Designing a minibinder against a Marinobacter multicopper oxidase domain

The target is a multicopper oxidase domain-containing protein from Marinobacter gelidimuriae.

Target sequence: MKTTLLAGALGLLLPAIGLAGEYNLTVDRVQIDTGDFVKEGIGYNGASPGPVMRFKEGEEVSINVTNNLNEMTSIHWHGMILPFTQDGVPGISFPGIEPGETFTYKFPITQSGTFWYHSHAGFQEPDGAYGAIVIEPEGR

Starting binder: SAAEEELLRLLRRKFNVLDERRSKGLPAFPKLAVLVEVPREDGSPRHYLVVRLRDGFHVDGRVFRSVEEVVRFLEEVRRQ

All structures and binding effects here are model predictions, not experimental findings.

Is Arg21Met/Ala28Gly predicted to disrupt the starting binder's association with the target? Arg21 packs on target Trp116, and Ala28 grazes several target residues, including Lys39 and Pro126.

Result: Yes, predicted association is weaker. Met21 still meets Trp116, but Gly28 grazes only Pro126, and binder His58 loses a hydrogen bond. Neither change can be blamed alone.

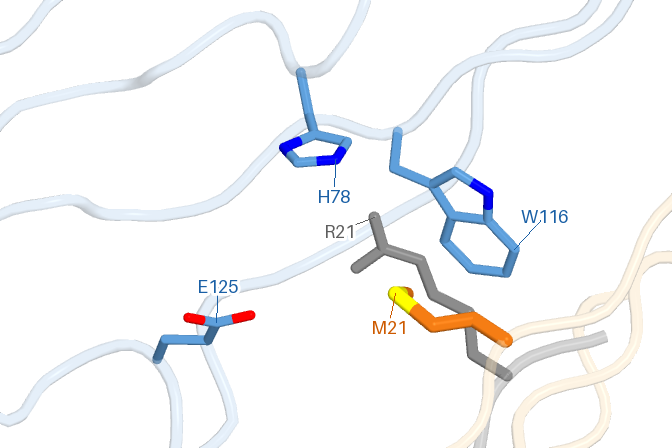
Arg21Met near target His78, Trp116 and Glu125, with old side chains gray, new ones orange and target residues blue. Here and below, any dashes link polar atoms that lie close in one sampled model; only those that persist from model to model count as bonds in the text.

If the current lead acquires Arg21Ser/His47Gln, which way would predicted binding move? Arg21 rests on target Trp116, and His47 on target Val52, Arg54 and Val134.

Result: Sharply downward, the model predicts. No reliable bound arrangement emerges. Shortening one side chain and removing the other's ring may strip away too much packing.

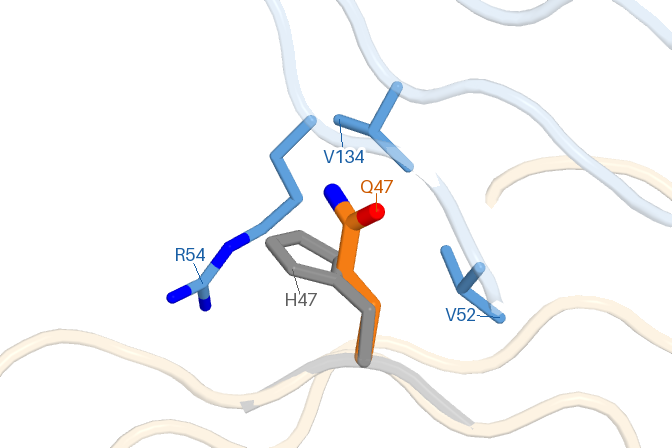
His47Gln, overlaid on the earlier pose, with target Val52, Arg54 and Val134.

A colleague thinks Asp19Glu/Ala28Asp/Arg46Glu will be predicted to bind more poorly than the current lead. Is that true? Asp19 hydrogen-bonds to target Thr114 and Trp116, while Ala28 and Arg46 make only glancing contacts.

Result: Yes, the prediction agrees. The binder shifts, and Glu19 keeps the bond to Thr114 but not to Trp116. Its extra carbon may misplace the carboxylate, though the other changes could contribute.

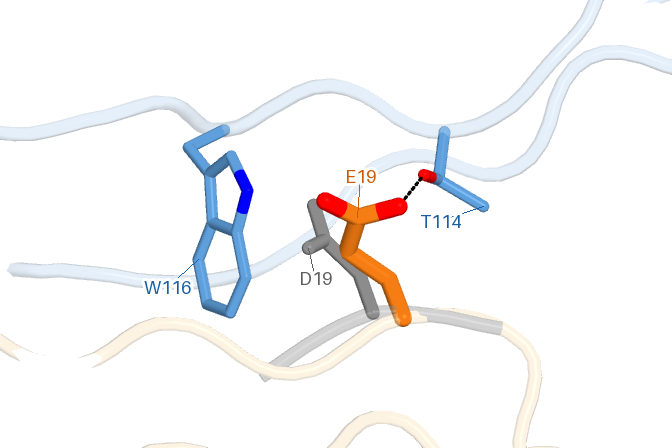
Asp19Glu with target Thr114 and Trp116.

Is Leu18Gln/Leu35Met/Arg54Asn expected to enhance or reduce affinity? Both leucines contact target Thr114 and Val134, and binder Arg54 forms a salt bridge with target Asp36.

Result: It is expected to reduce affinity greatly. The model cannot place this variant with confidence. Disturbing two nonpolar contacts and a charge pair together may be too much.

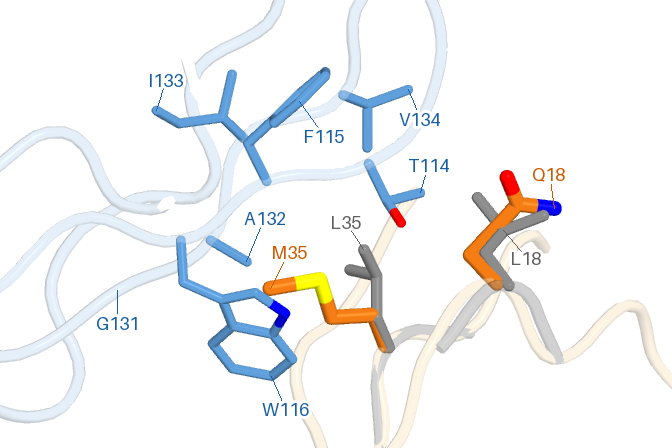
Leu35Met and Leu18Gln, overlaid on the earlier pose, near target Thr114, Trp116, Ala132 and Val134.

Does Leu35Phe/Tyr48Asn disrupt modelled association? Leu35 sits against target Val52, Thr114, Ala132 and Val134, while Tyr48 only brushes Val52.

Result: Yes, severely in the prediction, with no dependable docking. A phenyl ring may be too bulky for this patch, or losing Tyr48 may unsettle the binder's strand.

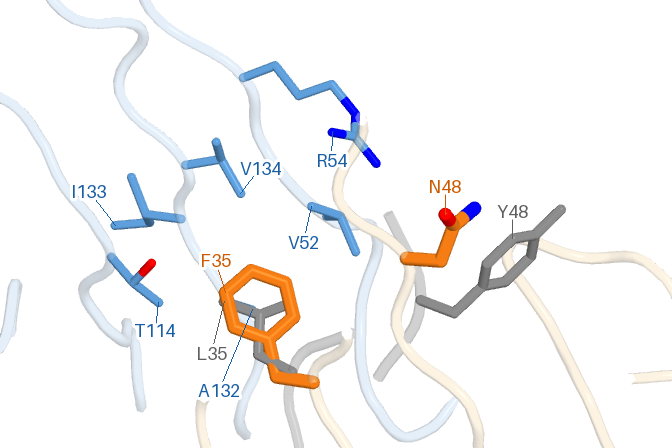
Leu35Phe and Tyr48Asn with target Val52, Thr114, Ala132 and Val134.

Suppose the current lead gains Pro39Glu/His58Leu. Where would computed binding go? Pro39 has no lasting target contact, and His58 packs on target Asp33 and hydrogen-bonds to its backbone.

Result: Upward, according to the model, and this variant becomes the current lead. Glu39 stays clear of the target, Leu58 merely skims target Ser48 and Pro49, and several contacts disappear, so the interface does not explain the gain. Replacing proline, which lacks a backbone NH, might help the binder's strand.

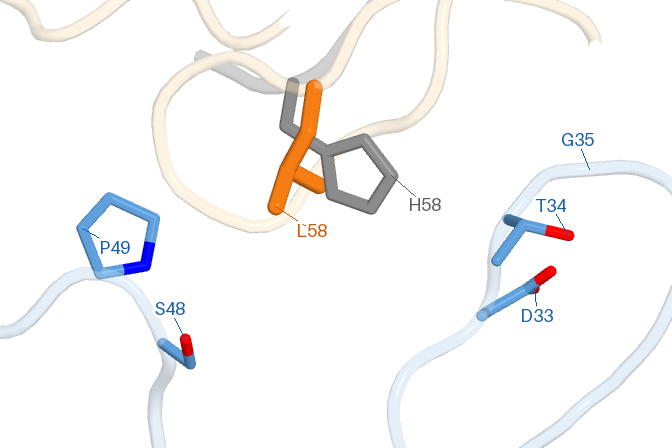
His58Leu near target Asp33, Ser48 and Pro49.

Is a colleague right that Arg21Leu/Ala28Glu is predicted to bind less well than the current lead? Arg21 lies on target Trp116, and Ala28 just reaches target Pro126.

Result: No, predicted binding is comparable, and the lead stands. Leu21 packs on Trp116 and target Tyr130, and Glu28 on Pro126. Position 21 apparently can do without a positive charge.

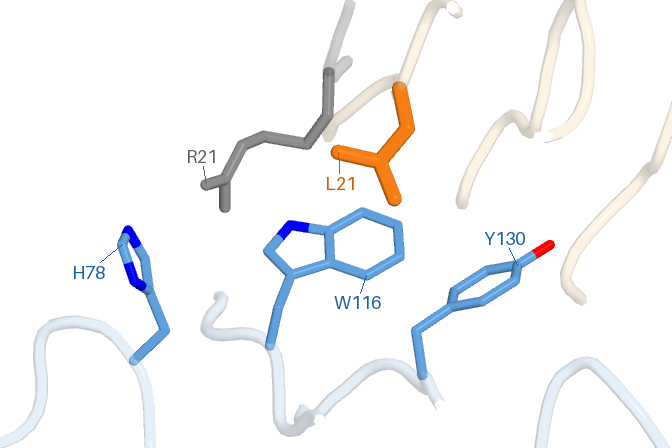
Arg21Leu with target His78, Trp116 and Tyr130.

Should Leu35Asn/Leu53Gln raise or lower predicted affinity? In the current lead, Leu35 contacts target Val52 and Ala132, while Leu53 has no steady partner.

Result: It is expected to do neither, so the lead is unchanged. Asn35 touches the target only lightly, and Gln53 reaches target Asp33. Asparagine is polar but close to leucine in shape, suggesting that fit matters more than hydrophobicity at 35.

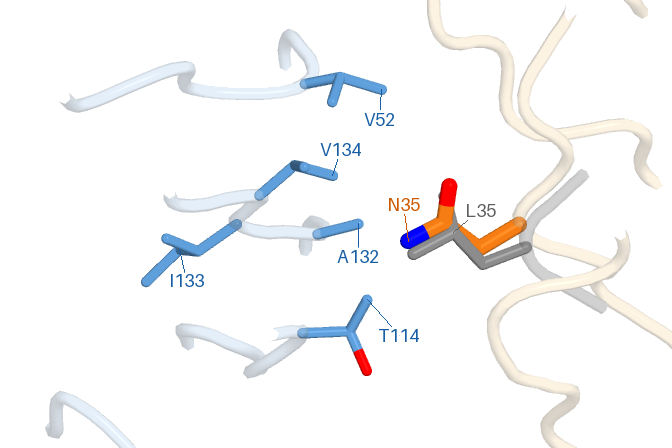
Leu35Asn with target Val52, Thr114, Ala132, Ile133 and Val134.

Does Ala28Gly/Leu53Tyr/Asp55Asn interfere with association in the model? Ala28 skims target Pro126, and neither Leu53 nor Asp55 holds a consistent contact.

Result: No, association is predicted to improve, and all three changes join the lead. The Gly28 backbone hydrogen-bonds to target Lys39, Tyr53 packs on target Ile32 and Thr34, and Asn55 hydrogen-bonds to target Asp36. A neutral amide plausibly suits that acid better than another acid does. No change earns sole credit, and Gly28 also appeared in an earlier, weaker-ranked variant.

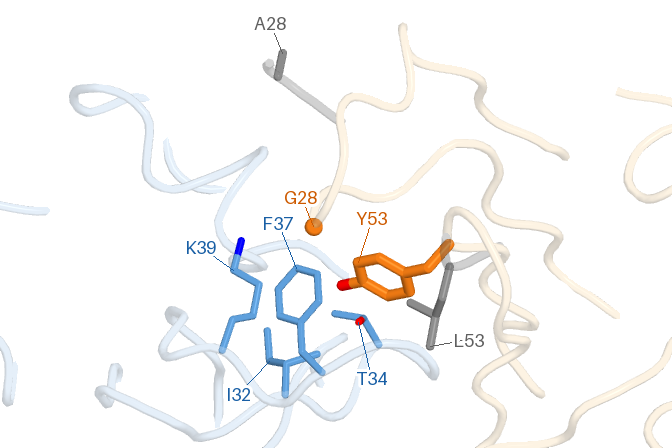
Ala28Gly and Leu53Tyr, with the old binder overlaid on the new pose, near target Ile32, Thr34, Phe37 and Lys39.

Were the current lead to take on Tyr53Phe/Arg54Met, how would predicted binding respond? Tyr53 covers target Ile32 and Thr34, and binder Arg54 grazes target Asp36.

Result: It would most likely fall, by the model's estimate. Phe53 keeps both contacts and Met54 adds one with target Phe37, so packing does not explain the drop. The lost hydroxyl, or the lost positive charge near Asp36, may matter.

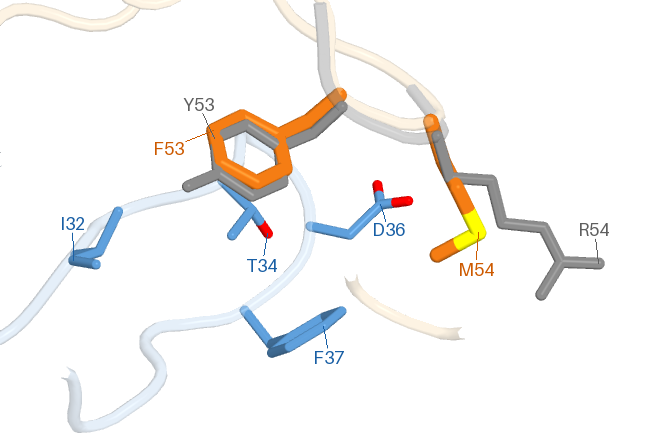
Tyr53Phe and Arg54Met with target Ile32, Thr34, Asp36 and Phe37.

A colleague suspects that Phe29Glu/Arg46Asp has weaker predicted binding than the current lead. Does that hold? Phe29 rests on target Pro126, and Arg46 has no persistent target contact.

Result: No, it is predicted to bind more strongly and takes over as the lead. Glu29 keeps the Pro126 contact, and binder Leu49 now reaches target Val52. The contacts offer little explanation, since Asp46 has no steady partner and Glu29 lies near the like-charged target Asp127.

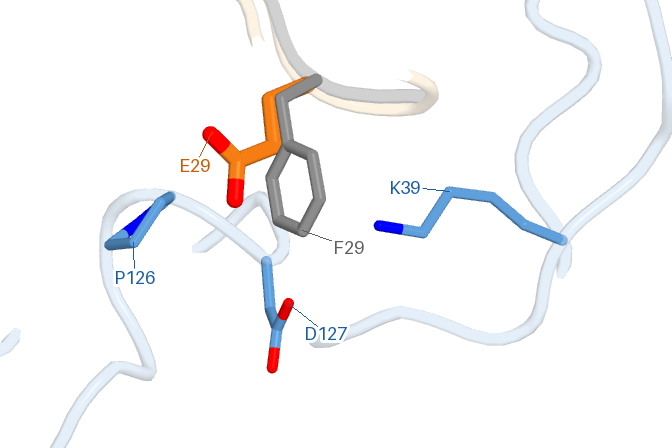
Phe29Glu with target Lys39, Pro126 and Asp127.

Is Glu20Lys/Arg21Asn expected to be affinity-enhancing or affinity-reducing? Glu20 brushes target Trp116, while Arg21 packs on it and now forms a salt bridge with target Glu125.

Result: Neither is expected, and the lead stays. Asn21 retains the Trp116 contact without the salt bridge, again suggesting that this charge is dispensable, although Lys20 might compensate.

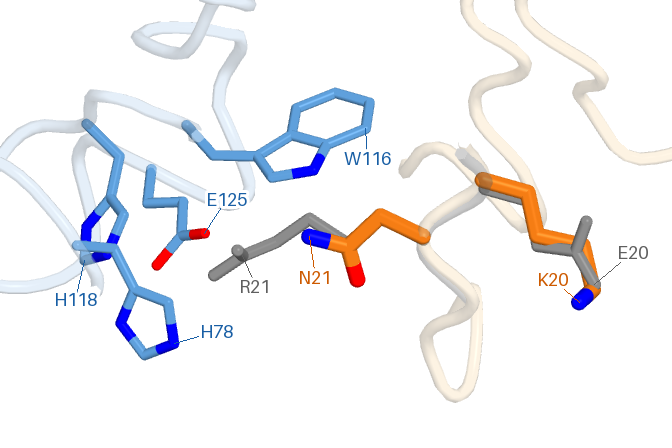
Arg21Asn and Glu20Lys with target His78, Trp116, His118 and Glu125.

Is Glu29Tyr/His47Gln/Asn55Asp predicted to disturb association? Glu29 touches target Pro126, His47 spans target Val52, Arg54 and Val134, and Asn55 hydrogen-bonds to target Asp36.

Result: Yes, modelled association weakens. Tyr29 adds contact with target Glu125, but Gln47 keeps only Val134, and Asp55, despite making hydrogen bonds, sets an acid beside Asp36. Lost packing and charge repulsion are both plausible causes.

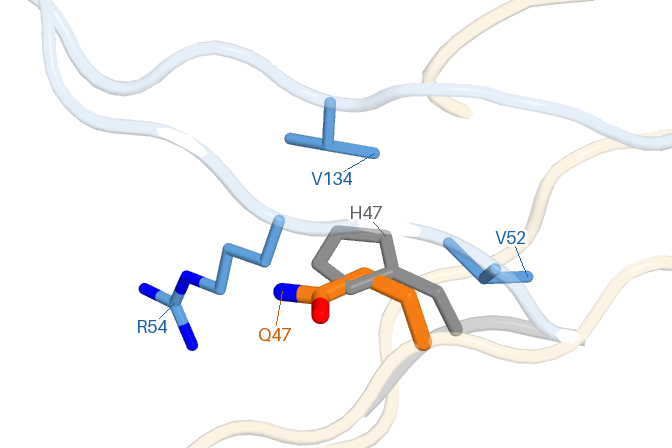
His47Gln with target Val52, Arg54 and Val134.

If the current lead picks up Leu35Met/Tyr53Leu, which direction does computed binding take? Leu35 meets target Val52, Thr114 and Ala132, and Tyr53 meets target Ile32 and Thr34.

Result: Steeply downward, in the prediction. Met35 adds target Val134, but the binder shifts, Leu53 lets go of Ile32, and Gly28 loses its bond to target Lys39. Every variant with a longer or bulkier residue at 35 has fared very poorly, suggesting limited room, though each carried other changes.

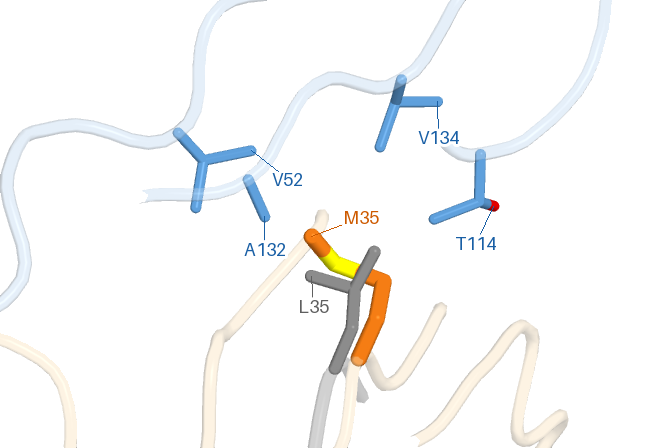
Leu35Met with target Val52, Thr114, Ala132 and Val134.

Is it true, as a colleague believes, that Pro45Arg/Val51Leu is predicted to bind more poorly than the current lead? Pro45 lightly touches target Arg54, and Val51 packs on target Pro49.

Result: Yes, the model sides with the colleague. Arg45 approaches the like-charged target Arg140. Leu51 keeps Pro49, but the binder loses packing on target Trp116, Pro126 and Tyr130. Repulsion or added bulk may pry the surfaces apart.

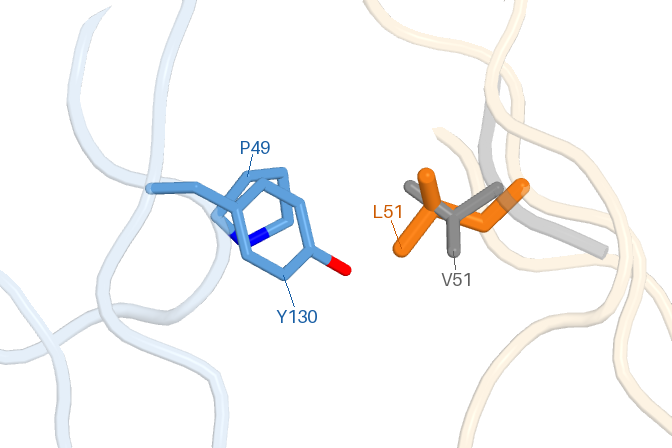
Val51Leu with target Pro49 and Tyr130.

Would Asp19His/Gly56Ser be expected to strengthen or weaken affinity? Asp19 packs on target Thr114 and Trp116 and hydrogen-bonds to the latter, while Gly56 skims target Thr34 and Gly35.

Result: It is expected to weaken it. His19 keeps Trp116 but leaves Thr114. Ser56 gains hydrogen bonds to the backbone of target Asp33 and Thr34, yet binder Arg65 loses its hold on Gly35. The new bonds may come at the cost of the loop's fit.

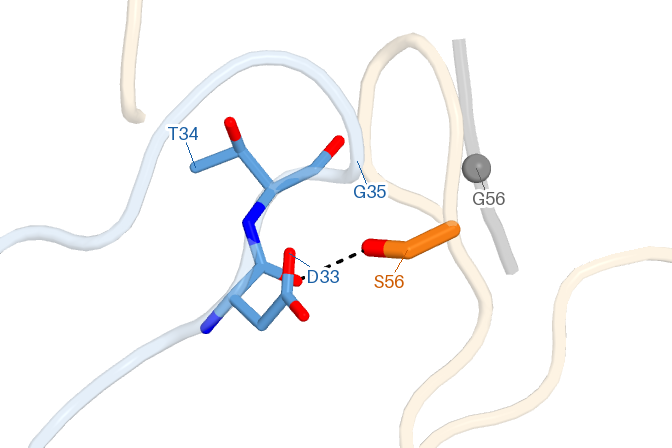
Gly56Ser with target Asp33, Thr34 and Gly35.

The best design overall carries Ala28Gly/Phe29Glu/Pro39Glu/Arg46Asp/Leu53Tyr/Asp55Asn/His58Leu. It is predicted to bind far better than the starting binder, with a confidently modelled interface.

Final binder: SAAEEELLRLLRRKFNVLDERRSKGLPGEPKLAVLVEVEREDGSPDHYLVVRYRNGFLVDGRVFRSVEEVVRFLEEVRRQ

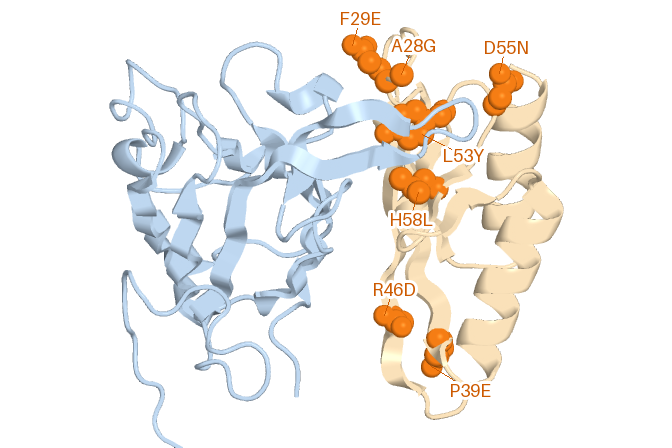
The final complex, with the target pale blue, the binder pale orange and the changed side chains as orange spheres.

The predictions favor a binder whose strands cover the target's largely nonpolar patch of Pro49, Val52, Trp116, Ala132 and Val134. Binder Leu18, Ala33, Leu35, Leu49 and Val51 supply compact side chains there, and His47 adds a ring that also hydrogen-bonds to target Arg54. At Trp116, the short Asp19 is preferred, while position 21 tolerates arginine, leucine or asparagine.

Along target residues 32 to 39, the favored binder offers a tyrosine ring at 53, a neutral amide at 55, and hydrogen bonds from Arg65 and the Gly28 backbone. Since changes always came in groups, these preferences remain inferences. The predictions argue against extra length or bulk at 19, 35, 51 and 56, glutamine at 47, an acid at 55 and arginine at 45.